Shaping a small binder for phosphate acetyltransferase

The binder covers a surface of an alphaproteobacterial phosphate acetyltransferase made of helices, the edge of a beta sheet and the adjoining loops. The binder is an 85-residue miniprotein, and each step applies substitutions to the best design so far. All structures and effects on binding are computed predictions, and none is a measured result.

Target sequence: MSTQEIMKYADIDVGFQFPGPTVPVSREMIAEFAAASFDHNPLHWDNEYMEKTRFAGGKQFEDVIGHGLMTYSLMTRAMTDWLWPDMGEHRRLETRFRKPIYPGDEITIQGEVVDKRETAKGKWLVCNITAKNQRGETVATGDGLAEVLA

Starting binder sequence: SKKKKLMKLMQKAFKILKKYMKVIQNDDDESTITMDTEDYPEDRDELLEIAKKFLIIAFGLSEKEAKKKLAPNLHFLLYLFYSFN

A model of the two together, with the target as the first chain:
Amino acid sequence: MSTQEIMKYADIDVGFQFPGPTVPVSREMIAEFAAASFDHNPLHWDNEYMEKTRFAGGKQFEDVIGHGLMTYSLMTRAMTDWLWPDMGEHRRLETRFRKPIYPGDEITIQGEVVDKRETAKGKWLVCNITAKNQRGETVATGDGLAEVLA
Amino acid sequence: SKKKKLMKLMQKAFKILKKYMKVIQNDDDESTITMDTEDYPEDRDELLEIAKKFLIIAFGLSEKEAKKKLAPNLHFLLYLFYSFN
């Protein structure tokens, strides 16, 4: 089955599922992201801080944690890969972070078209996107909007 | 080095992207991030130049090839960052 077929707005059904990337998370990836994004919060790099610190409700993390914007970026990839350039453009994404991501995790992104809307400004796909770790836990959810140009 | 050049490009991109990200935080972690590309226009030329340079360096594209692959929106820069890592 070809995944490169160009679909027009009318041919895209509610319930259509599209894969996103599967990515292993490493300490190096987290550190490189911190450097690129200027986010030097010790949550992402300081093991001693994480061992000593108790968060709201006495919460303690198992390790340093990944950046939410890393997961956001993987969801952007999921929205873009099947649409750009022939079918449409990713326009909006709102991502909610449910669980921390740890070094050694493997994150898989999956998307689904959940609604279609025609407005005076264009033809739109509303998508739900999930990020799950290797244990099947949902670590983030996304609400995406794409404009179909075909 | 190639990696250092790409890192500097992404740093420039993130300085601009932060203008357009809407972040709601709780308990020292980010709980929601939202970005809409309709907030893009005043930095468009700079962002497109960053994306073009990234494509050339990261993927060995010619300038002509890179220009053909550019998407005109903020999410494209985040898409490229995935390719870097």

Substitutions are always in the binder, and residues of the enzyme are marked as the target's.

1. Q: With proline in place of Glu30 and asparagine in place of His75, is the binder predicted to attach better? A: No, about as before. Loop position 30 only grazes target Phe97 either way. In the fourth helix, Asn75 keeps histidine's hydrogen bond to target Tyr72 and most of its packing, losing touch with target Arg92. A smaller polar side chain seems able to do much the same job. The starting design stays.

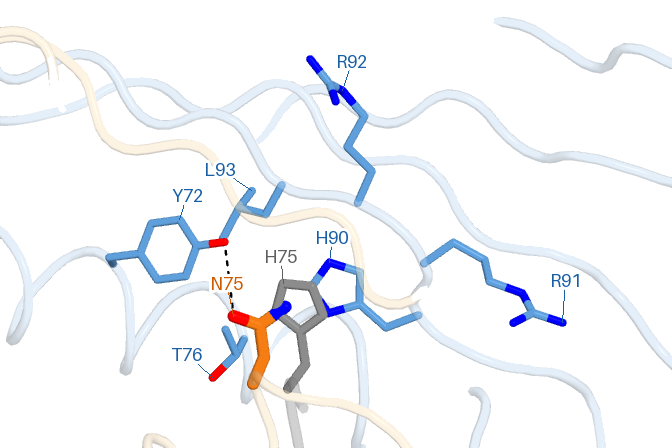
Asparagine in place of His75 near target Tyr72, Thr76, His90 and Arg92, with the old side chain gray, the new one orange and target residues blue. Here and below, any dashes link polar atoms that lie close in one sampled model; the text goes by what most predictions agree on, which may be fewer bonds.

2. Q: Is a variant with serine in place of Met10, valine in place of Ile33 and valine in place of Pro72 predicted to bind more strongly? A: No, it appears comparable, and is not kept. Position 10 hardly reaches the target. Val33, in the strand that pairs with the target's sheet, loses target Leu69 but stays nonpolar against target Tyr72 and Phe97. Val72 trades loop packing on target Trp84 and Glu89 for a backbone hydrogen bond to target Arg91.

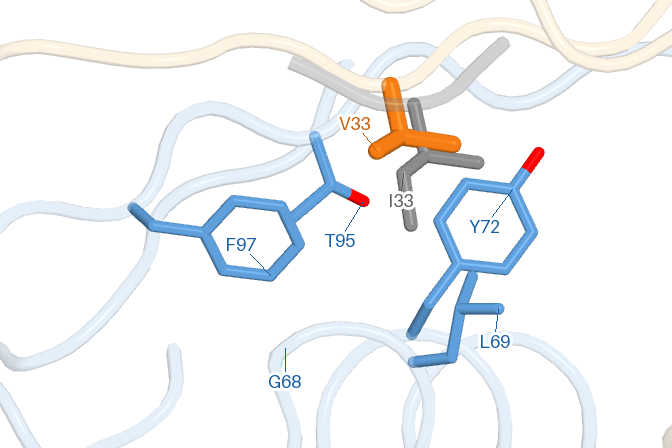
Valine in place of Ile33, with target Leu69, Tyr72, Thr95 and Phe97.

3. Q: Do asparagine in place of Ile33 and phenylalanine in place of Tyr79 make a stronger predicted binder than the best design so far? A: No, a weaker one. Asn33 keeps the backbone pairing but loses target Leu69 and sets a polar amide among greasy neighbors. Phe79, in the fourth helix, lacks tyrosine's hydroxyl and loses both the hydrogen bond to target Asp81 and the packing on target Thr80. Either change could be responsible, and both are dropped.

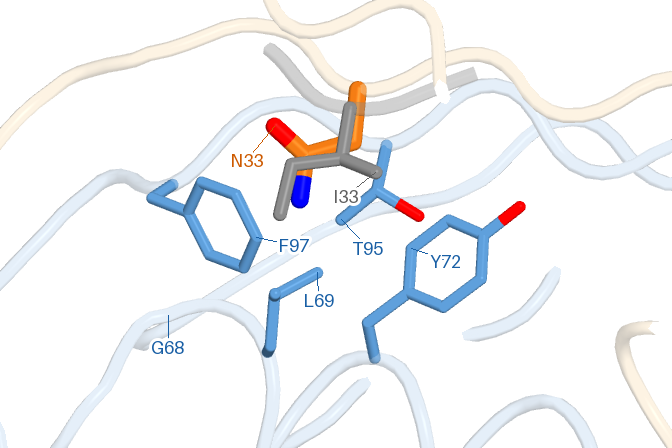
Asparagine in place of Ile33, with target Leu69, Tyr72, Thr95 and Phe97.

4. Q: Good or bad for predicted binding: serine in place of Asp28, glutamine in place of Ile33 and isoleucine in place of His75? A: Bad, so none is kept. Loop position 28 has little contact to lose. Gln33 gives up target Tyr72 and again puts an amide in a nonpolar spot. Ile75 picks up target Ser73 but loses the hydrogen bond to target Tyr72 and the packing on target His90 and Arg92. The cost may come from position 33, position 75 or both.

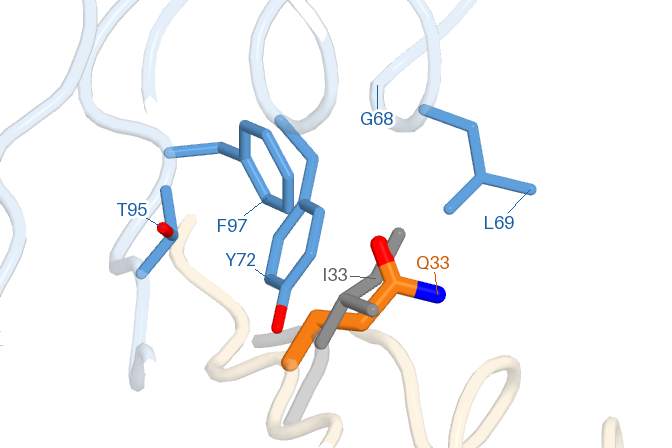
Glutamine in place of Ile33, with target Leu69, Tyr72, Thr95 and Phe97.

5. Q: Are leucine in place of Gln11 and arginine in place of Tyr79 a predicted gain, loss or wash? A: A loss, and they are set aside. In the first helix, Leu11 still packs on target Ala36 and Phe38, but its side chain cannot make glutamine's hydrogen bond to the backbone of target Ala35. Arg79 keeps tyrosine's packing partners and forms a salt bridge with target Asp81. That new charge pair does not ensure a better design, perhaps because target Arg77 puts a like charge next door.

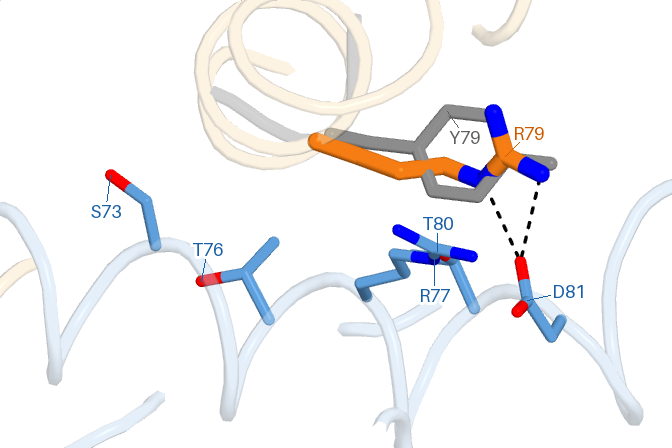
Arginine in place of Tyr79, with target Arg77, Thr80 and Asp81.

6. Q: Does a variant with valine in place of Ser31 and methionine in place of Ile33 lose predicted affinity? A: No, it is preserved, though the starting design stays. Val31, just before the pairing strand, keeps the backbone hydrogen bond to target Phe97 and adds packing on it. Met33 reaches target Leu69, Tyr72 and Phe97, as isoleucine does. Together with the valine and amide variants, this suggests that nonpolar character matters more than exact shape at position 33.

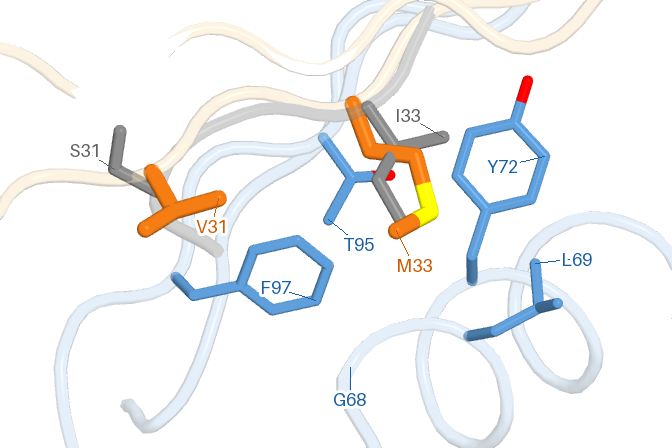
Methionine in place of Ile33 and valine in place of Ser31, with target Leu69, Tyr72, Thr95 and Phe97.

7. Q: With phenylalanine in place of His75 and methionine in place of Tyr82, is the binder expected to attach better? A: Yes, and this becomes the best design so far. Phe75 gives up the hydrogen bond to target Tyr72 but keeps all of histidine's packing and adds target Arg91 and Leu93. A broad, flat ring may fill this space in a way that isoleucine does not. Farther along the helix, flexible Met82 keeps target Leu74, adds target Phe33 and Ser73, and makes a backbone hydrogen bond to target Arg77. The credit cannot be divided between them.

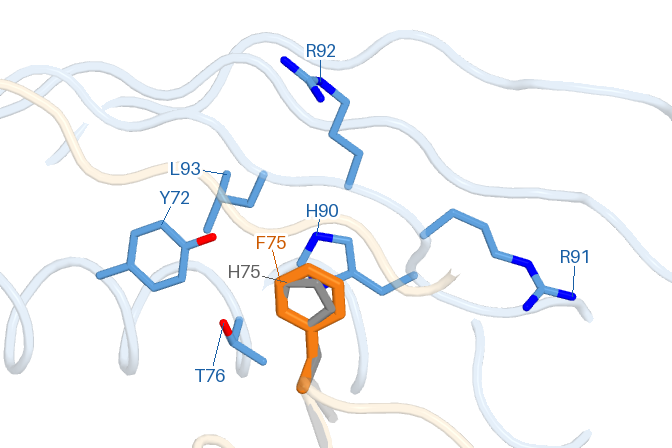
Phenylalanine in place of His75, with target Tyr72, Thr76 and His90 through Leu93.

8. Q: Is a variant with lysine in place of Leu78, arginine in place of Tyr79 and glutamate in place of Phe81 predicted to bind more strongly? A: No, it appears to bind far more weakly, and is discarded. Lys78 and Arg79 make no lasting target contact. Glu81 leaves target Phe33 and Ala36 for a salt bridge with target Arg77. The binder shifts position, and its Phe75 loses target Tyr72 and Thr76. Charging this largely nonpolar helix face probably unseats it.

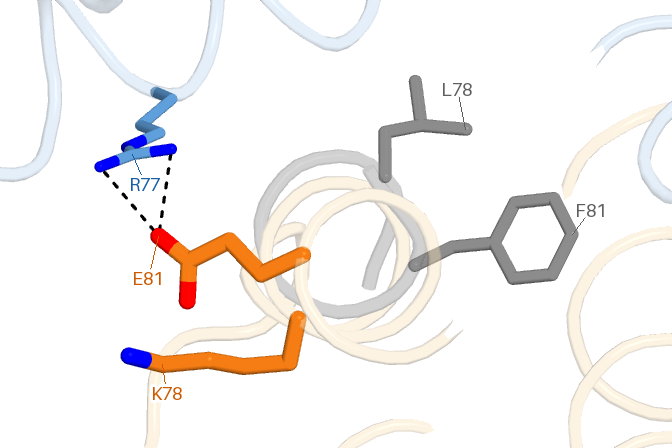
Glutamate in place of Phe81 and lysine in place of Leu78 near target Arg77, with the old binder laid onto the new pose.

9. Q: Do arginine in place of Lys3 and phenylalanine in place of Asn85 make a stronger predicted binder than the best design so far? A: Yes, stronger, and both are carried forward. Arg3, in the first helix, keeps lysine's salt bridge to target Glu32 but not the one to target Glu28. At the chain's end, where asparagine has no lasting contact, Phe85 packs on target Met29, Glu32 and Phe33. That packing is the likelier source of the gain, although it is not tested alone and binder Phe81 and Met82 lose some contacts.

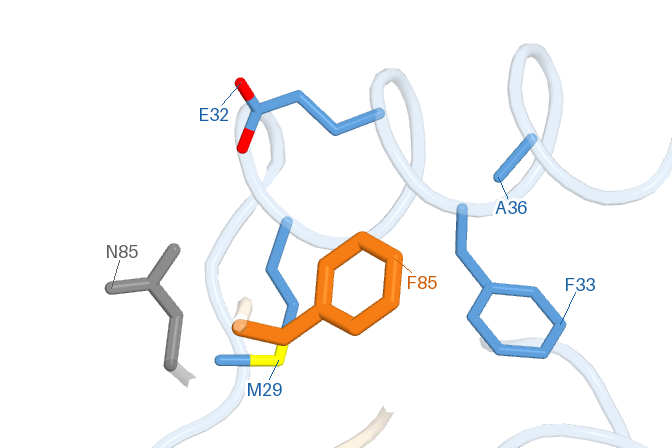
Phenylalanine in place of Asn85, with target Met29, Glu32, Phe33 and Ala36.

10. Q: Good or bad for modelled binding: aspartate in place of Gln11 and phenylalanine in place of Met35? A: Very bad, and neither is kept. The shorter, charged Asp11 loses the hydrogen bond to target Ala35 and the packing on target Ala36 and Phe38, leaving a backbone bond to target Ala36. In the pairing strand, Phe35 keeps methionine's backbone bonds to target Tyr72 and Leu93. The contacts point toward position 11, but the rigid ring may also fit poorly.

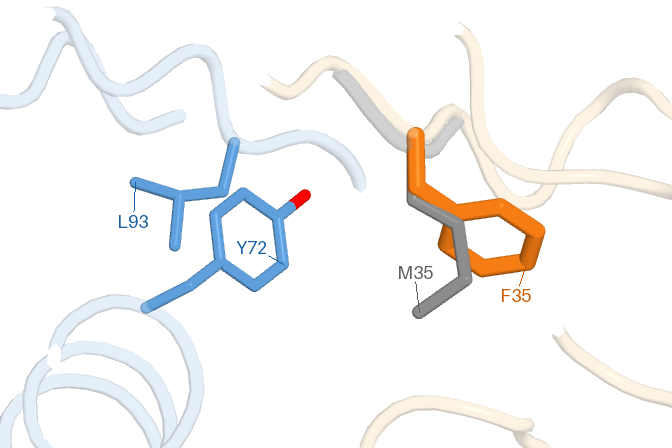
Phenylalanine in place of Met35, with target Tyr72 and Leu93.

11. Q: Are tryptophan in place of Phe76 and histidine in place of Leu78 a predicted gain, loss or wash? A: A large loss, so both are dropped. In the fourth helix, Trp76 packs on target Trp84, which phenylalanine only brushes. His78 meets target Tyr72, Ser73 and Thr76, just as leucine does. These contacts do not explain the drop. Burying polar histidine may be costly, which would fit the lysine variant, or tryptophan may be too bulky.

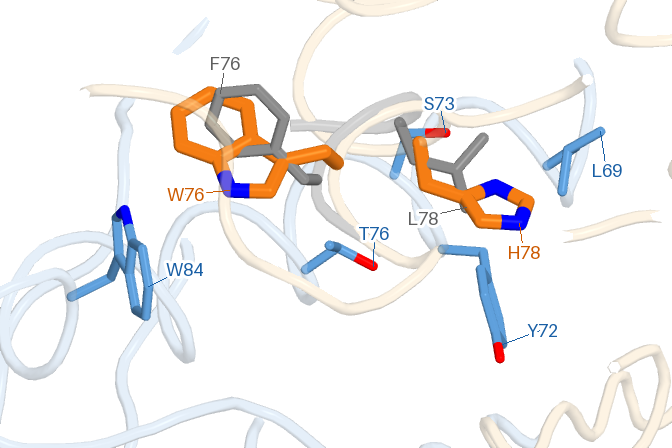
Histidine in place of Leu78 and tryptophan in place of Phe76, with target Tyr72, Ser73, Thr76 and Trp84.

12. Q: Does a variant with arginine in place of Lys18, phenylalanine in place of Leu70 and tyrosine in place of Phe85 lose predicted affinity? A: Yes, and it is not kept. Arg18, in the first helix, preserves the hydrogen bond to the backbone of target Ser37, and loop position 70 still only skims target Trp84. Tyr85 gains a hydrogen bond to target Glu32 but loses target Met29 and Phe33. Its hydroxyl may draw the ring away from those nonpolar partners.

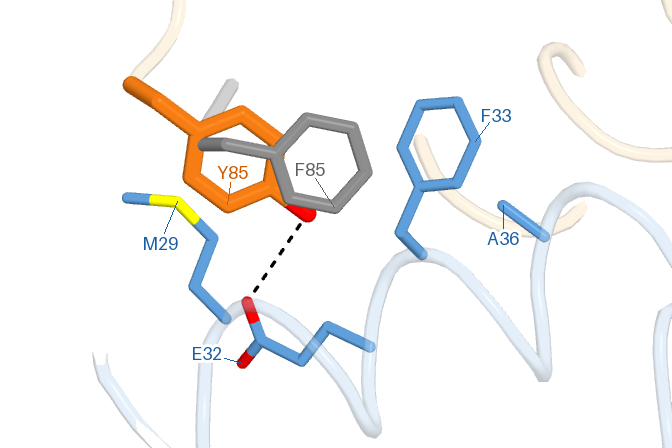
Tyrosine in place of Phe85, with target Met29, Glu32, Phe33 and Ala36.

13. Q: With serine in place of Thr37 and leucine in place of Phe76, is the binder predicted to attach better? A: No, about as before, so nothing changes. Just past the pairing strand, Ser37 keeps the backbone pairing with target Arg91 and trades threonine's side-chain hydrogen bond for packing. Leu76 settles against target Trp84 while binder Pro72 leaves it. These exchanges may simply cancel.

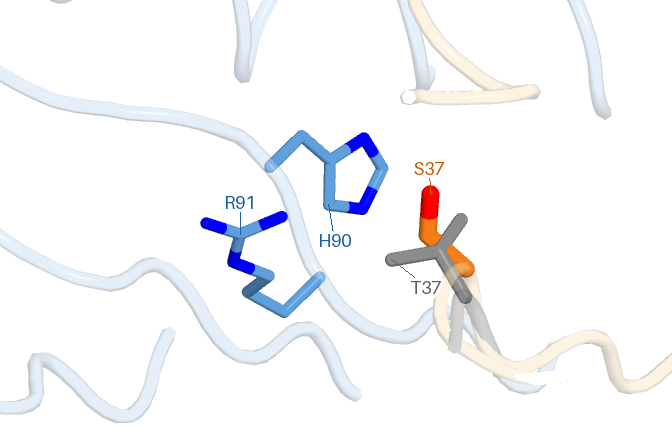
Serine in place of Thr37, with target His90 and Arg91.

14. Q: Is a variant with leucine in place of Lys69 and lysine in place of Ala71 predicted to bind more strongly? A: No, it appears comparable, and is not kept. Leu69, in the third helix, swaps a backbone hydrogen bond to target Trp84 for packing. Lys71, in the next loop, keeps target Trp84 and adds packing and a hydrogen bond with target Pro85, plus a salt bridge to target Glu89. Such polar contacts may gain little if water competes for them.

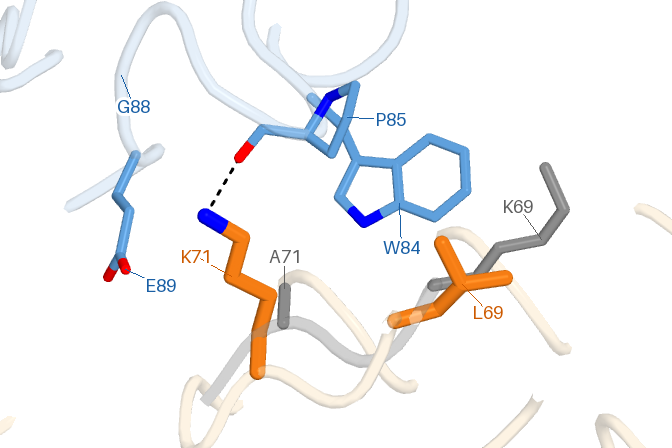
Lysine in place of Ala71 and leucine in place of Lys69, with target Trp84, Pro85 and Glu89.

15. Q: Do phenylalanine in place of Lys15 and histidine in place of Pro72 make a stronger predicted binder than the best design so far? A: No, an equivalent one, and it is set aside. Phe15, in the first helix, loses lysine's packing on target Phe38, and His72 loses proline's packing on target Trp84 and Glu89. Both contacts seem dispensable, in line with the earlier valine at position 72.

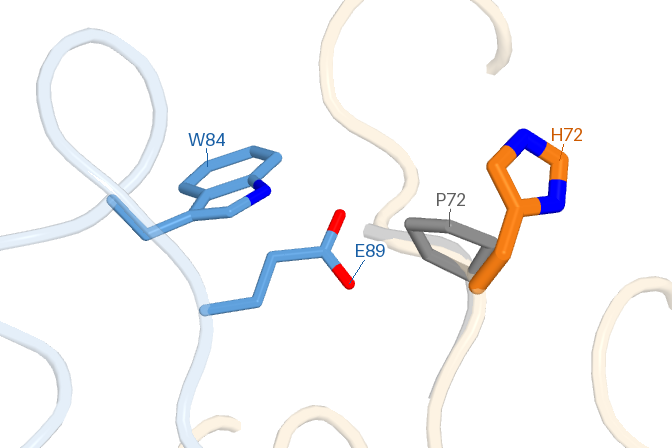
Histidine in place of Pro72, with target Trp84 and Glu89.

16. Q: Good or bad for predicted binding: aspartate in place of Ser31, alanine in place of Leu70 and leucine in place of Phe76? A: Good, and all three are kept. Asp31 retains the backbone hydrogen bond to target Phe97, and Ala70 gives up a faint contact with target Trp84. Binder Leu76, Leu55 and Lys69 now pack on that tryptophan, while binder Ala71 and Pro72 leave it. Repacking there may help, but Leu76 brings no gain in step 13, so the cause remains uncertain.

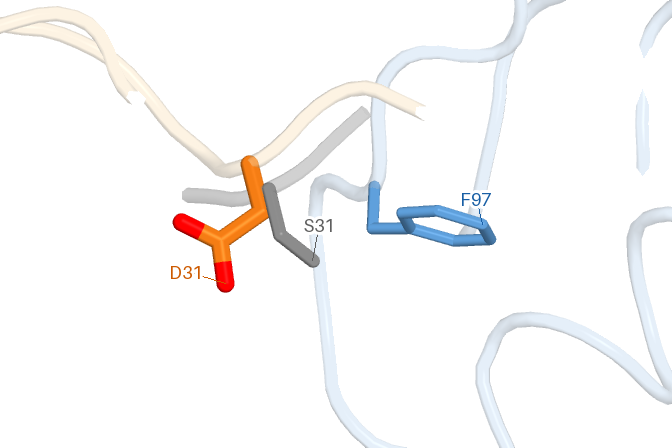
Aspartate in place of Ser31, with target Phe97.

The design from step 16 is the best overall. It carries Arg3, Asp31, Ala70, Phe75, Leu76, Met82 and Phe85, and is predicted to bind far better than the start, with a confidently modelled interface.

Final binder sequence: SKRKKLMKLMQKAFKILKKYMKVIQNDDDEDTITMDTEDYPEDRDELLEIAKKFLIIAFGLSEKEAKKKAAPNLFLLLYLFMSFF

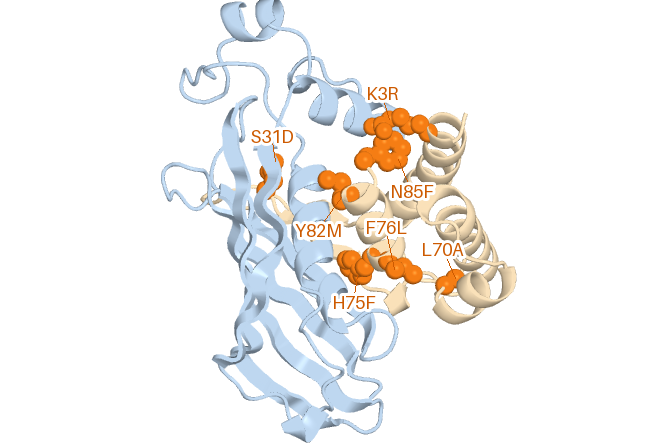
The whole final complex, with the target pale blue, the binder pale orange and side chains that differ from the start as orange spheres.

The predictions favor a binder whose residues 31 to 37 pair through the backbone with the target's edge strand, from Arg91 to Phe97. They favor a nonpolar side chain at binder position 33, facing target Leu69, Tyr72 and Phe97, and keeping Met35. In the first helix, the best design holds Gln11 against target Ala35, Ala36 and Phe38, with Phe14 packed alongside and a positive residue at position 3 meeting target Glu32.

Along the fourth helix, the predictions favor phenylalanine at 75 between target Tyr72 and the sheet, leucine at 78, tyrosine at 79 reaching target Asp81, and nonpolar Phe81 and Met82, followed by Phe85 at the tip. Leu76 is accommodated against target Trp84, while binder positions 15, 71 and 72 appear tolerant.

The changes to avoid, though each is seen only alongside others, are amides at 33, polar or charged residues at 78 and 81, replacements for Gln11 or Tyr79, and a hydroxyl on the ring at 85. Overall, the predictions favor close nonpolar packing around intact backbone pairing, and an added salt bridge is no assurance of a gain.